Biochemist: The target is a bacterial Dabb family protein: MIRHIVSFQLLASDPAQRRAHSRELRDRLANLRDVDPGVADLEVFFDLGEDEKHWPVILVSTFSDREALERYQIHPRHRKVVAWMNDGVVAERVAVDYLLTPNIATI

The starting binder is a nanobody, numbered sequentially along its chain: EVQLQESGGGLVQAGGSLRLSCAASGRTSSIAAMGWFRQAPGKEREFVAEIIWSNGNTYYADSVKGRFTISRDNAKNTVYLQMNSLKPEDTAVYYCAAKVRRRGGIDYWGQGTQVTVSS

A model of the two together, with the target as the first chain:
Amino acid sequence: MIRHIVSFQLLASDPAQRRAHSRELRDRLANLRDVDPGVADLEVFFDLGEDEKHWPVILVSTFSDREALERYQIHPRHRKVVAWMNDGVVAERVAVDYLLTPNIATI
Amino acid sequence: EVQLQESGGGLVQAGGSLRLSCAASGRTSSIAAMGWFRQAPGKEREFVAEIIWSNGNTYYADSVKGRFTISRDNAKNTVYLQMNSLKPEDTAVYYCAAKVRRRGGIDYWGQGTQVTVSS
């Protein structure tokens, strides 16, 4: 399984607009949960807002394999969310992909 | 390496109008948003208005909606704040601000211009 984590920085300066964009980003990303059967988990969380160096929104998702992650990323609904992000909402994003080690019980 | 120069502040009576200007110079191609903040004595700096460079979207603090309008002149890298129906509560130092892409906070500030609204 592959874990896909993305942190998002927002562009707007208005605190009310930042909260609105955070909620909409969460909702749009959460709607991608069913675009492929290989999406094992997909959750969006908000930063506590206590440190100005922290980024406000994080996506934590898990995919069955590399092919599932690739299908998710090229999916038309995902591309539509990215287009919305790039239109004055998200200032920057950084991502990490890593392999999950299954918790295998010893016989 | 972006410089911001504000102008247009002053003294005005309640109900009056002022127009602030902010000209950006230097490496302006990286600007993603410009806007205005204000700071009254003894208070924290607060958001007033912002314009997003890529799509022209504008955002306003609730306290100024319907009275203030932010606009831009693309050819001059200049933003304007039209302030109508001014109130004594609008008295503050007004700061121009610019964001570049890849950052979340305000990257550049102007020196500030005083706006004083007399009752």
């Amino acid at each position: 399984m592959i874990r896909h984590i993305v942190s998002f920085q927002l562009l707007a300066s208005d605190p009310a607009q930042r909260r609105a964009h955070s909620r909409e980003l969460r909702d749009r990303l959460a709607n991608l949960r069913d675009v492929d059967p290989g999406v094992a988990d997909l959750e969006v969380f908000f930063d506590l807002g206590e440190d100005e160096k922290h980024w406000p929104v994080i996506l934590v998702s898990t995919f069955s394999d590399r092919e599932a992650l690739e299908r998710y990323q090229i999916h038309p609904r995902h591309r539509k969310v990215v287009a919305w992000m790039n239109d004055g909402v998200v200032a920057e994003r950084v991502a990490v992909d890593y392999l999950l080690t299954p918790n295998i019980a010893t016989i | 390496e972006v410089q911001l120069q504000e102008s247009g502040g002053g003294l005005v009576q309640a109900g009056g109008s002022l127009r602030l200007s902010c000209a950006a110079s230097g490496r302006t191609s990286s600007i993603a948003a410009m806007g205005w903040f204000r700071q009254a004595p003894g208070k924290e700096r607060e958001f007033v208005a912002e314009i997003i460079w890529s799509n022209g979207n504008t955002y306003y603090a609730d306290s100024v909606k319907g009275r203030f309008t932010i606009s831009r002149d693309n050819a001059k890298n200049t933003v304007y704040l039209q302030m109508n129906s001014l109130k004594p509560e609008d008295t503050a130092v007004y700061y121009c601000a610019a964001k570049v892409r890849r950052r979340g906070g305000i990257d550049y500030w102007g020196q500030g211009t005083q706006v004083t609204v007399s009752s």

Where do they meet?

Structural biologist: Mainly at the target's Leu11–Asp14 loop, the helix after it, and the stretch from Asn86 to Glu92. None of these binders has been made or tested; structures and outcomes alike are computed.

Biochemist: Does Y59L, in CDR2, make the binder stickier?

Structural biologist: No, it is predicted to be far less sticky. Tyr59 rests against the target's Ala12 and Gln17. With leucine, no reliable binding arrangement emerges, so its contacts are unknown.

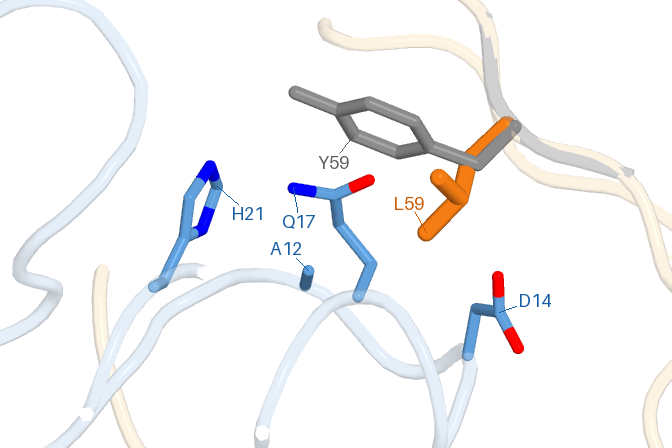
Y59L overlaid on the earlier pose, with the old side chain gray, the new one orange, and target Ala12, Asp14, Gln17 and His21 blue. The close-ups each come from a single predicted structure, whose polar contacts are dashed; the text goes by what most predictions agree on, which may be fewer bonds.

Biochemist: Does the W53L variant hold on more tightly?

Structural biologist: Seemingly not; its modelled grip stays similar. Neither side chain at this CDR2 position makes lasting contact with the target. The starting design remains the running best.

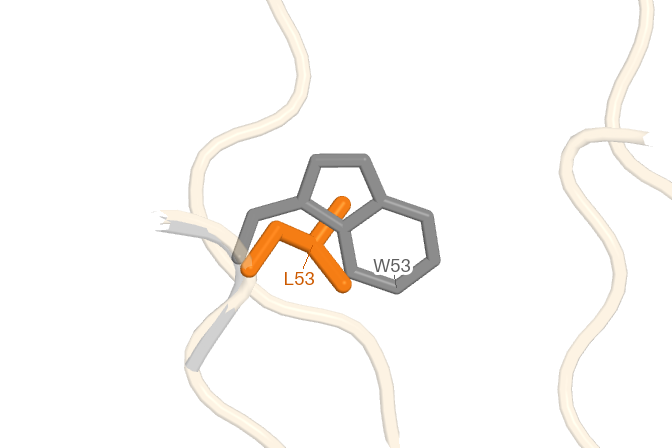
W53L, with no target residue close enough to draw.

Biochemist: Judge R101L, in CDR3: does binding drop?

Structural biologist: No, predicted binding climbs. Arg101 has no stable partner, whereas leucine grazes the target's Ala91. A nonpolar side chain probably suits that small methyl group better than a charged one. This becomes the running best.

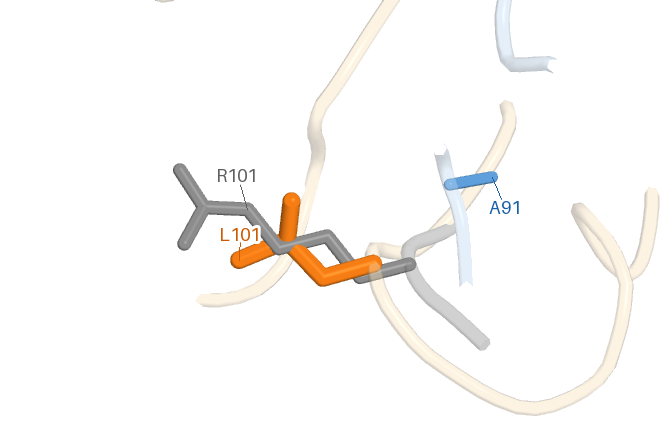
R101L beside target Ala91.

Biochemist: Does S54Y make a better or a worse binder?

Structural biologist: A much worse one, by prediction. Ser54, in CDR2, skims the target's Asp87 and Gly88, and the tyrosine variant cannot be placed with confidence. Perhaps the long, rigid ring fits poorly against that loop.

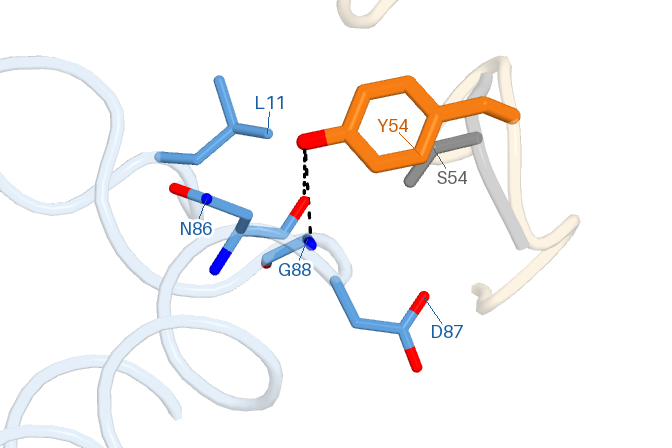
S54Y near target Leu11, Asn86, Asp87 and Gly88.

Biochemist: Estimate whether Y59F improves, impairs or maintains binding.

Structural biologist: It likely impairs it severely. In the running best, Tyr59 lies against the target's Ala12, Asp14 and Gln17; phenylalanine keeps only Gln17. Just a hydroxyl is missing, which suggests that polarity matters here.

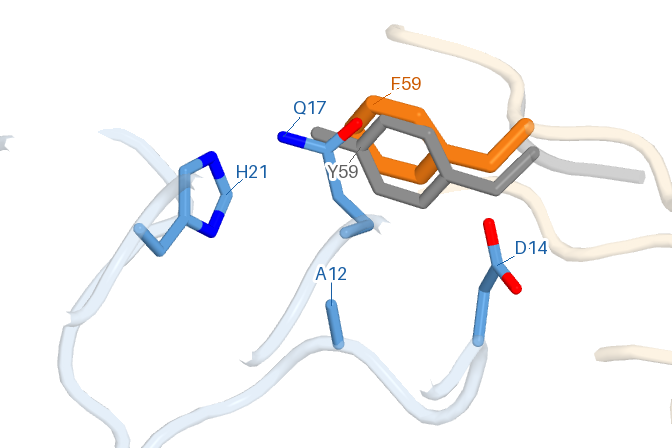
Y59F near target Ala12, Asp14, Gln17 and His21.

Biochemist: Is the binder stickier with I52L, in CDR2?

Structural biologist: No, far less sticky in the prediction. Ile52 sits against the target's Leu11; leucine keeps that contact and adds Gly88, so the contacts don't explain the loss. Isoleucine's branching near the backbone may matter.

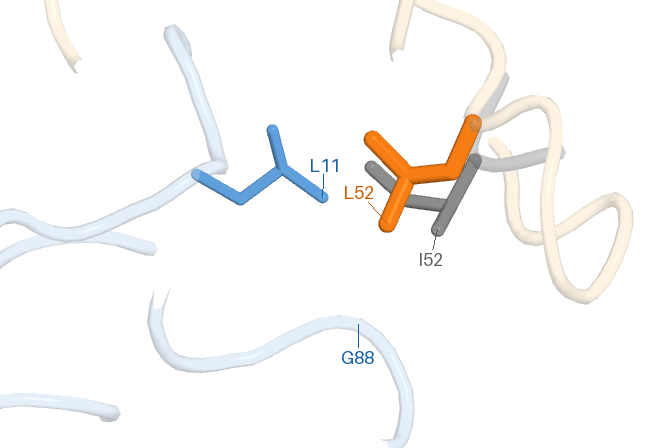
I52L beside target Leu11 and Gly88.

Biochemist: Does E50L, also in CDR2, tighten the hold?

Structural biologist: Seemingly not; the predicted grip loosens drastically. Glu50 lies against the target's Ala12 and Ser13, hydrogen-bonding to Ser13's backbone and side chain. Leucine cannot form those bonds, which plausibly explains why the variant finds no convincing pose.

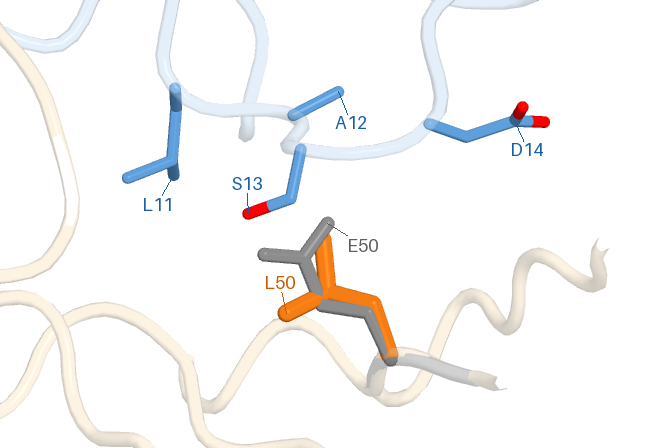
E50L overlaid on the earlier pose, near target Leu11, Ala12, Ser13 and Asp14.

Biochemist: Does binding drop with S54I?

Structural biologist: No, it is computed to climb. Isoleucine brushes the target's Asn86 as well as Asp87 and Gly88. Meanwhile, the binder's Arg102 gains a backbone-to-backbone hydrogen bond with target Ala91 and contact with Glu92. A compact, branched side chain may settle the binder where tyrosine cannot. S54I joins R101L in the running best.

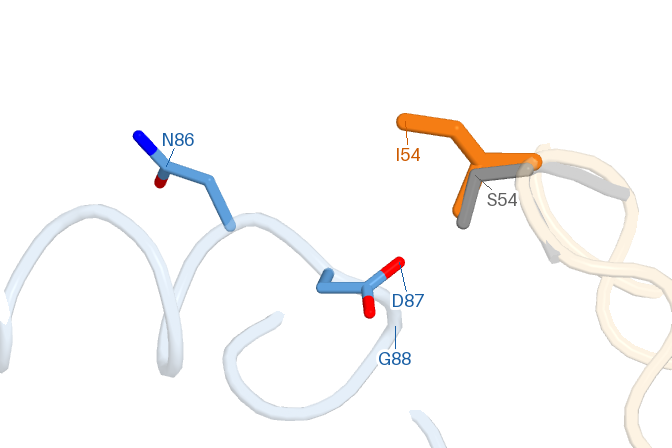
S54I beside target Asn86, Asp87 and Gly88.

Biochemist: Is G104L, in CDR3, a better or a worse candidate?

Structural biologist: Worse, the prediction says. Gly104 lightly touches the target's Gln9. Leucine leans on target Trp55 instead, but the bond between binder Arg102 and target Ala91 disappears. The added side chain may pull CDR3 out of position.

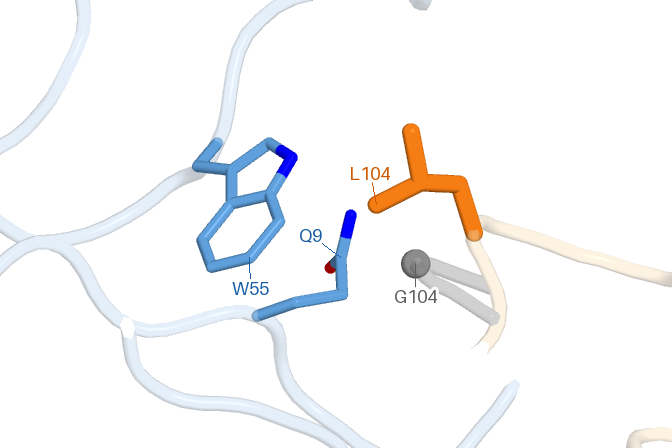
G104L near target Gln9 and Trp55.

Biochemist: What is your estimate for A32G, in CDR1?

Structural biologist: It likely improves binding. Ala32 presses on the target's Leu11, which glycine only grazes. Binder Glu50 trades its bond to target Ser13's side chain for one to Asp14's backbone. Binder Ile54 settles against target Asp87, and binder Arg103 bonds through its backbone to target Glu92, while binder Lys99 loses its bonds to the Leu11 and Ala12 backbone. Removing the methyl apparently lets the interface reseat. This is the new running best.

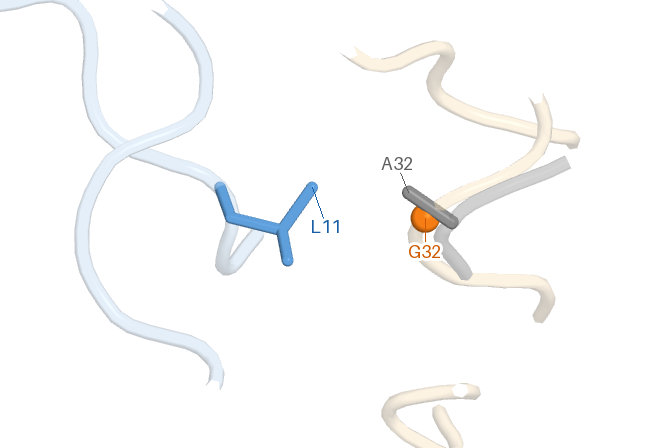
A32G beside target Leu11.

Biochemist: Does L101G make it stickier?

Structural biologist: No, the modelled binder is far less sticky. Leu101 now nestles against the target's Leu11 and Ala91, whereas glycine merely skims Gln9, Ala91 and Glu92. Binder Lys99 regains one bond, but Phe37, Ile54 and Arg103 each lose a target contact. Leucine's hydrophobic bulk seems to brace the wider interface.

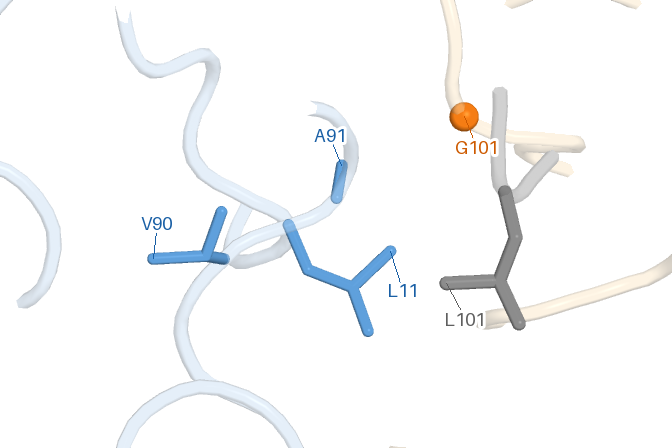
L101G near target Leu11, Val90 and Ala91.

Biochemist: Does the S29F variant grip more tightly?

Structural biologist: Seemingly not; the expected grip is much the same. Neither serine nor phenylalanine at this CDR1 position engages the target consistently, so the swap is left behind.

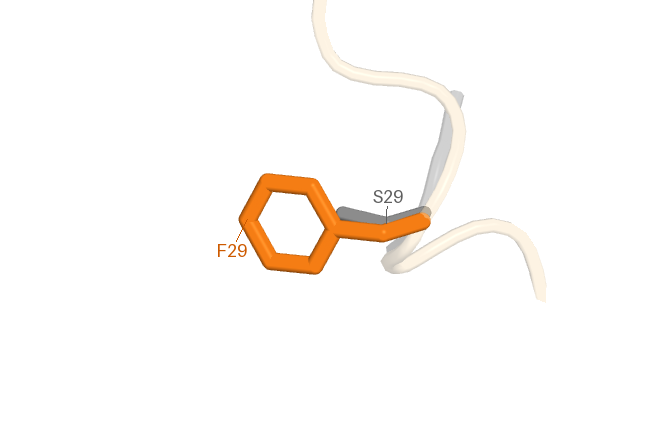
S29F, with no target residue close enough to draw.

Biochemist: Judge R103G, in CDR3: does binding fall?

Structural biologist: No, predicted binding holds steady. Arg103 bonds to the target's Glu92 through its backbone, and glycine does likewise, so the side chain looks dispensable. The running best keeps arginine.

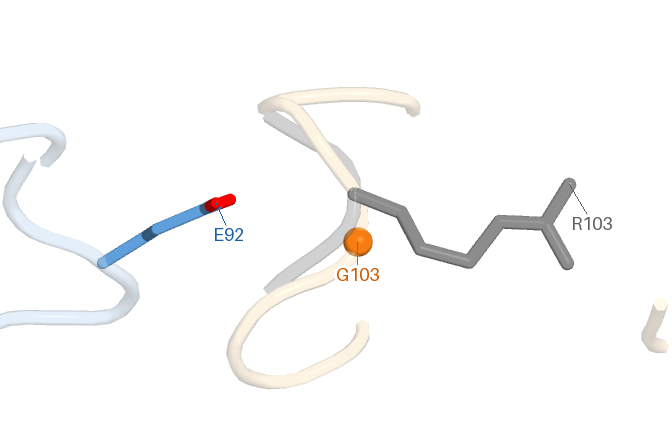
R103G beside target Glu92.

Biochemist: Does G104R leave a better or a worse binder?

Structural biologist: A worse one, as modelled. Gly104's backbone now hydrogen-bonds to the target's Glu92. Arginine loses that and finds no lasting partner, although binder Lys99 recovers its bonds to target Leu11 and Ala12. With leucine also losing ground, this turn may need glycine's small size or flexibility.

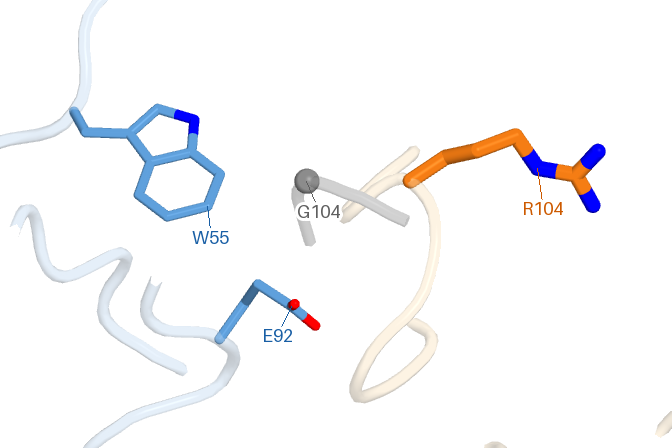
G104R near target Trp55 and Glu92.

Biochemist: Estimate the effect of N55L, in CDR2.

Structural biologist: It likely impairs binding badly. Asn55 hydrogen-bonds to both the backbone and side chain of the target's Asp87. Leucine is similar in size but lacks the amide, and no trustworthy pose results, so those bonds probably act as an anchor.

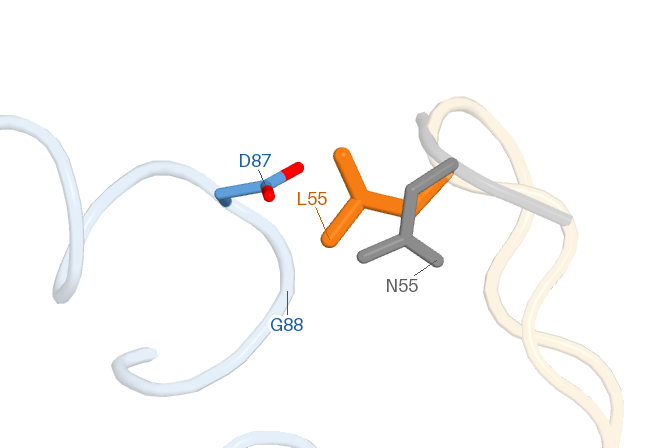
N55L overlaid on the earlier pose, near target Asp87 and Gly88.

Biochemist: Does Y59N make the binder stickier?

Structural biologist: No, it is predicted to be about equally sticky. Asparagine gives up tyrosine's contact with the target's Ala12, keeps Asp14 and Gln17, and adds a hydrogen bond to Gln17. Given leucine and phenylalanine, I infer that a polar group matters more here than a ring. Tyr59 stays.

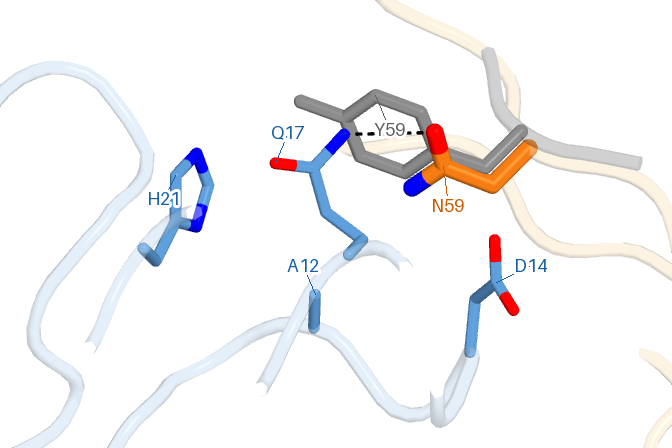
Y59N near target Ala12, Asp14, Gln17 and His21.

Biochemist: Which design is best overall?

Structural biologist: The one carrying A32G+S54I+R101L, predicted to bind far better than the start, with a confidently modelled interface: EVQLQESGGGLVQAGGSLRLSCAASGRTSSIGAMGWFRQAPGKEREFVAEIIWINGNTYYADSVKGRFTISRDNAKNTVYLQMNSLKPEDTAVYYCAAKVLRRGGIDYWGQGTQVTVSS

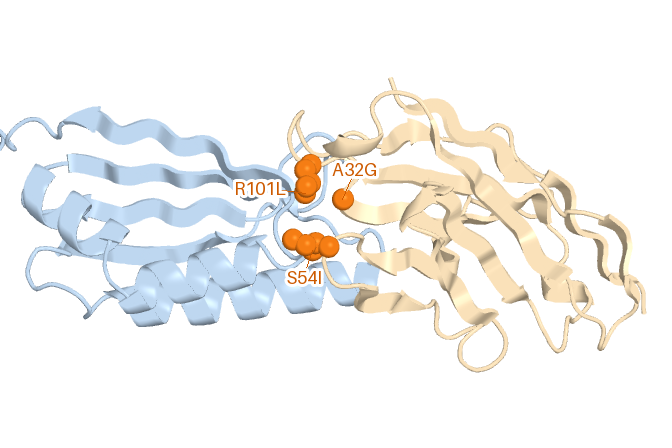
The final complex, with the target pale blue, the binder pale orange and the changed side chains as orange spheres.

Biochemist: So what does this target want from a binder?

Structural biologist: The predictions favor nonpolar cover around the target's Leu11, from binder Ala33, Ile52 and Leu101, with glycine at 32 apparently making room. The binder's framework residues Phe37 and Phe47 cover target Ser13, though neither is varied here.

They also favor polar partners on the binder: Glu50 for the target's Ser13–Asp14 backbone, Asn55 for Asp87, and tyrosine or asparagine at 59, facing Asp14 and Gln17. Isoleucine suits position 54, beside target Asp87. CDR3 holds target Ala91 and Glu92 through the backbone of residues 102 to 104, with glycine preferred at 104.

Avoid leucine at 50, 52, 55 or 59, phenylalanine at 59, tyrosine at 54, glycine at 101 and large side chains at 104. The swaps at 29, 53 and 103 make little predicted difference.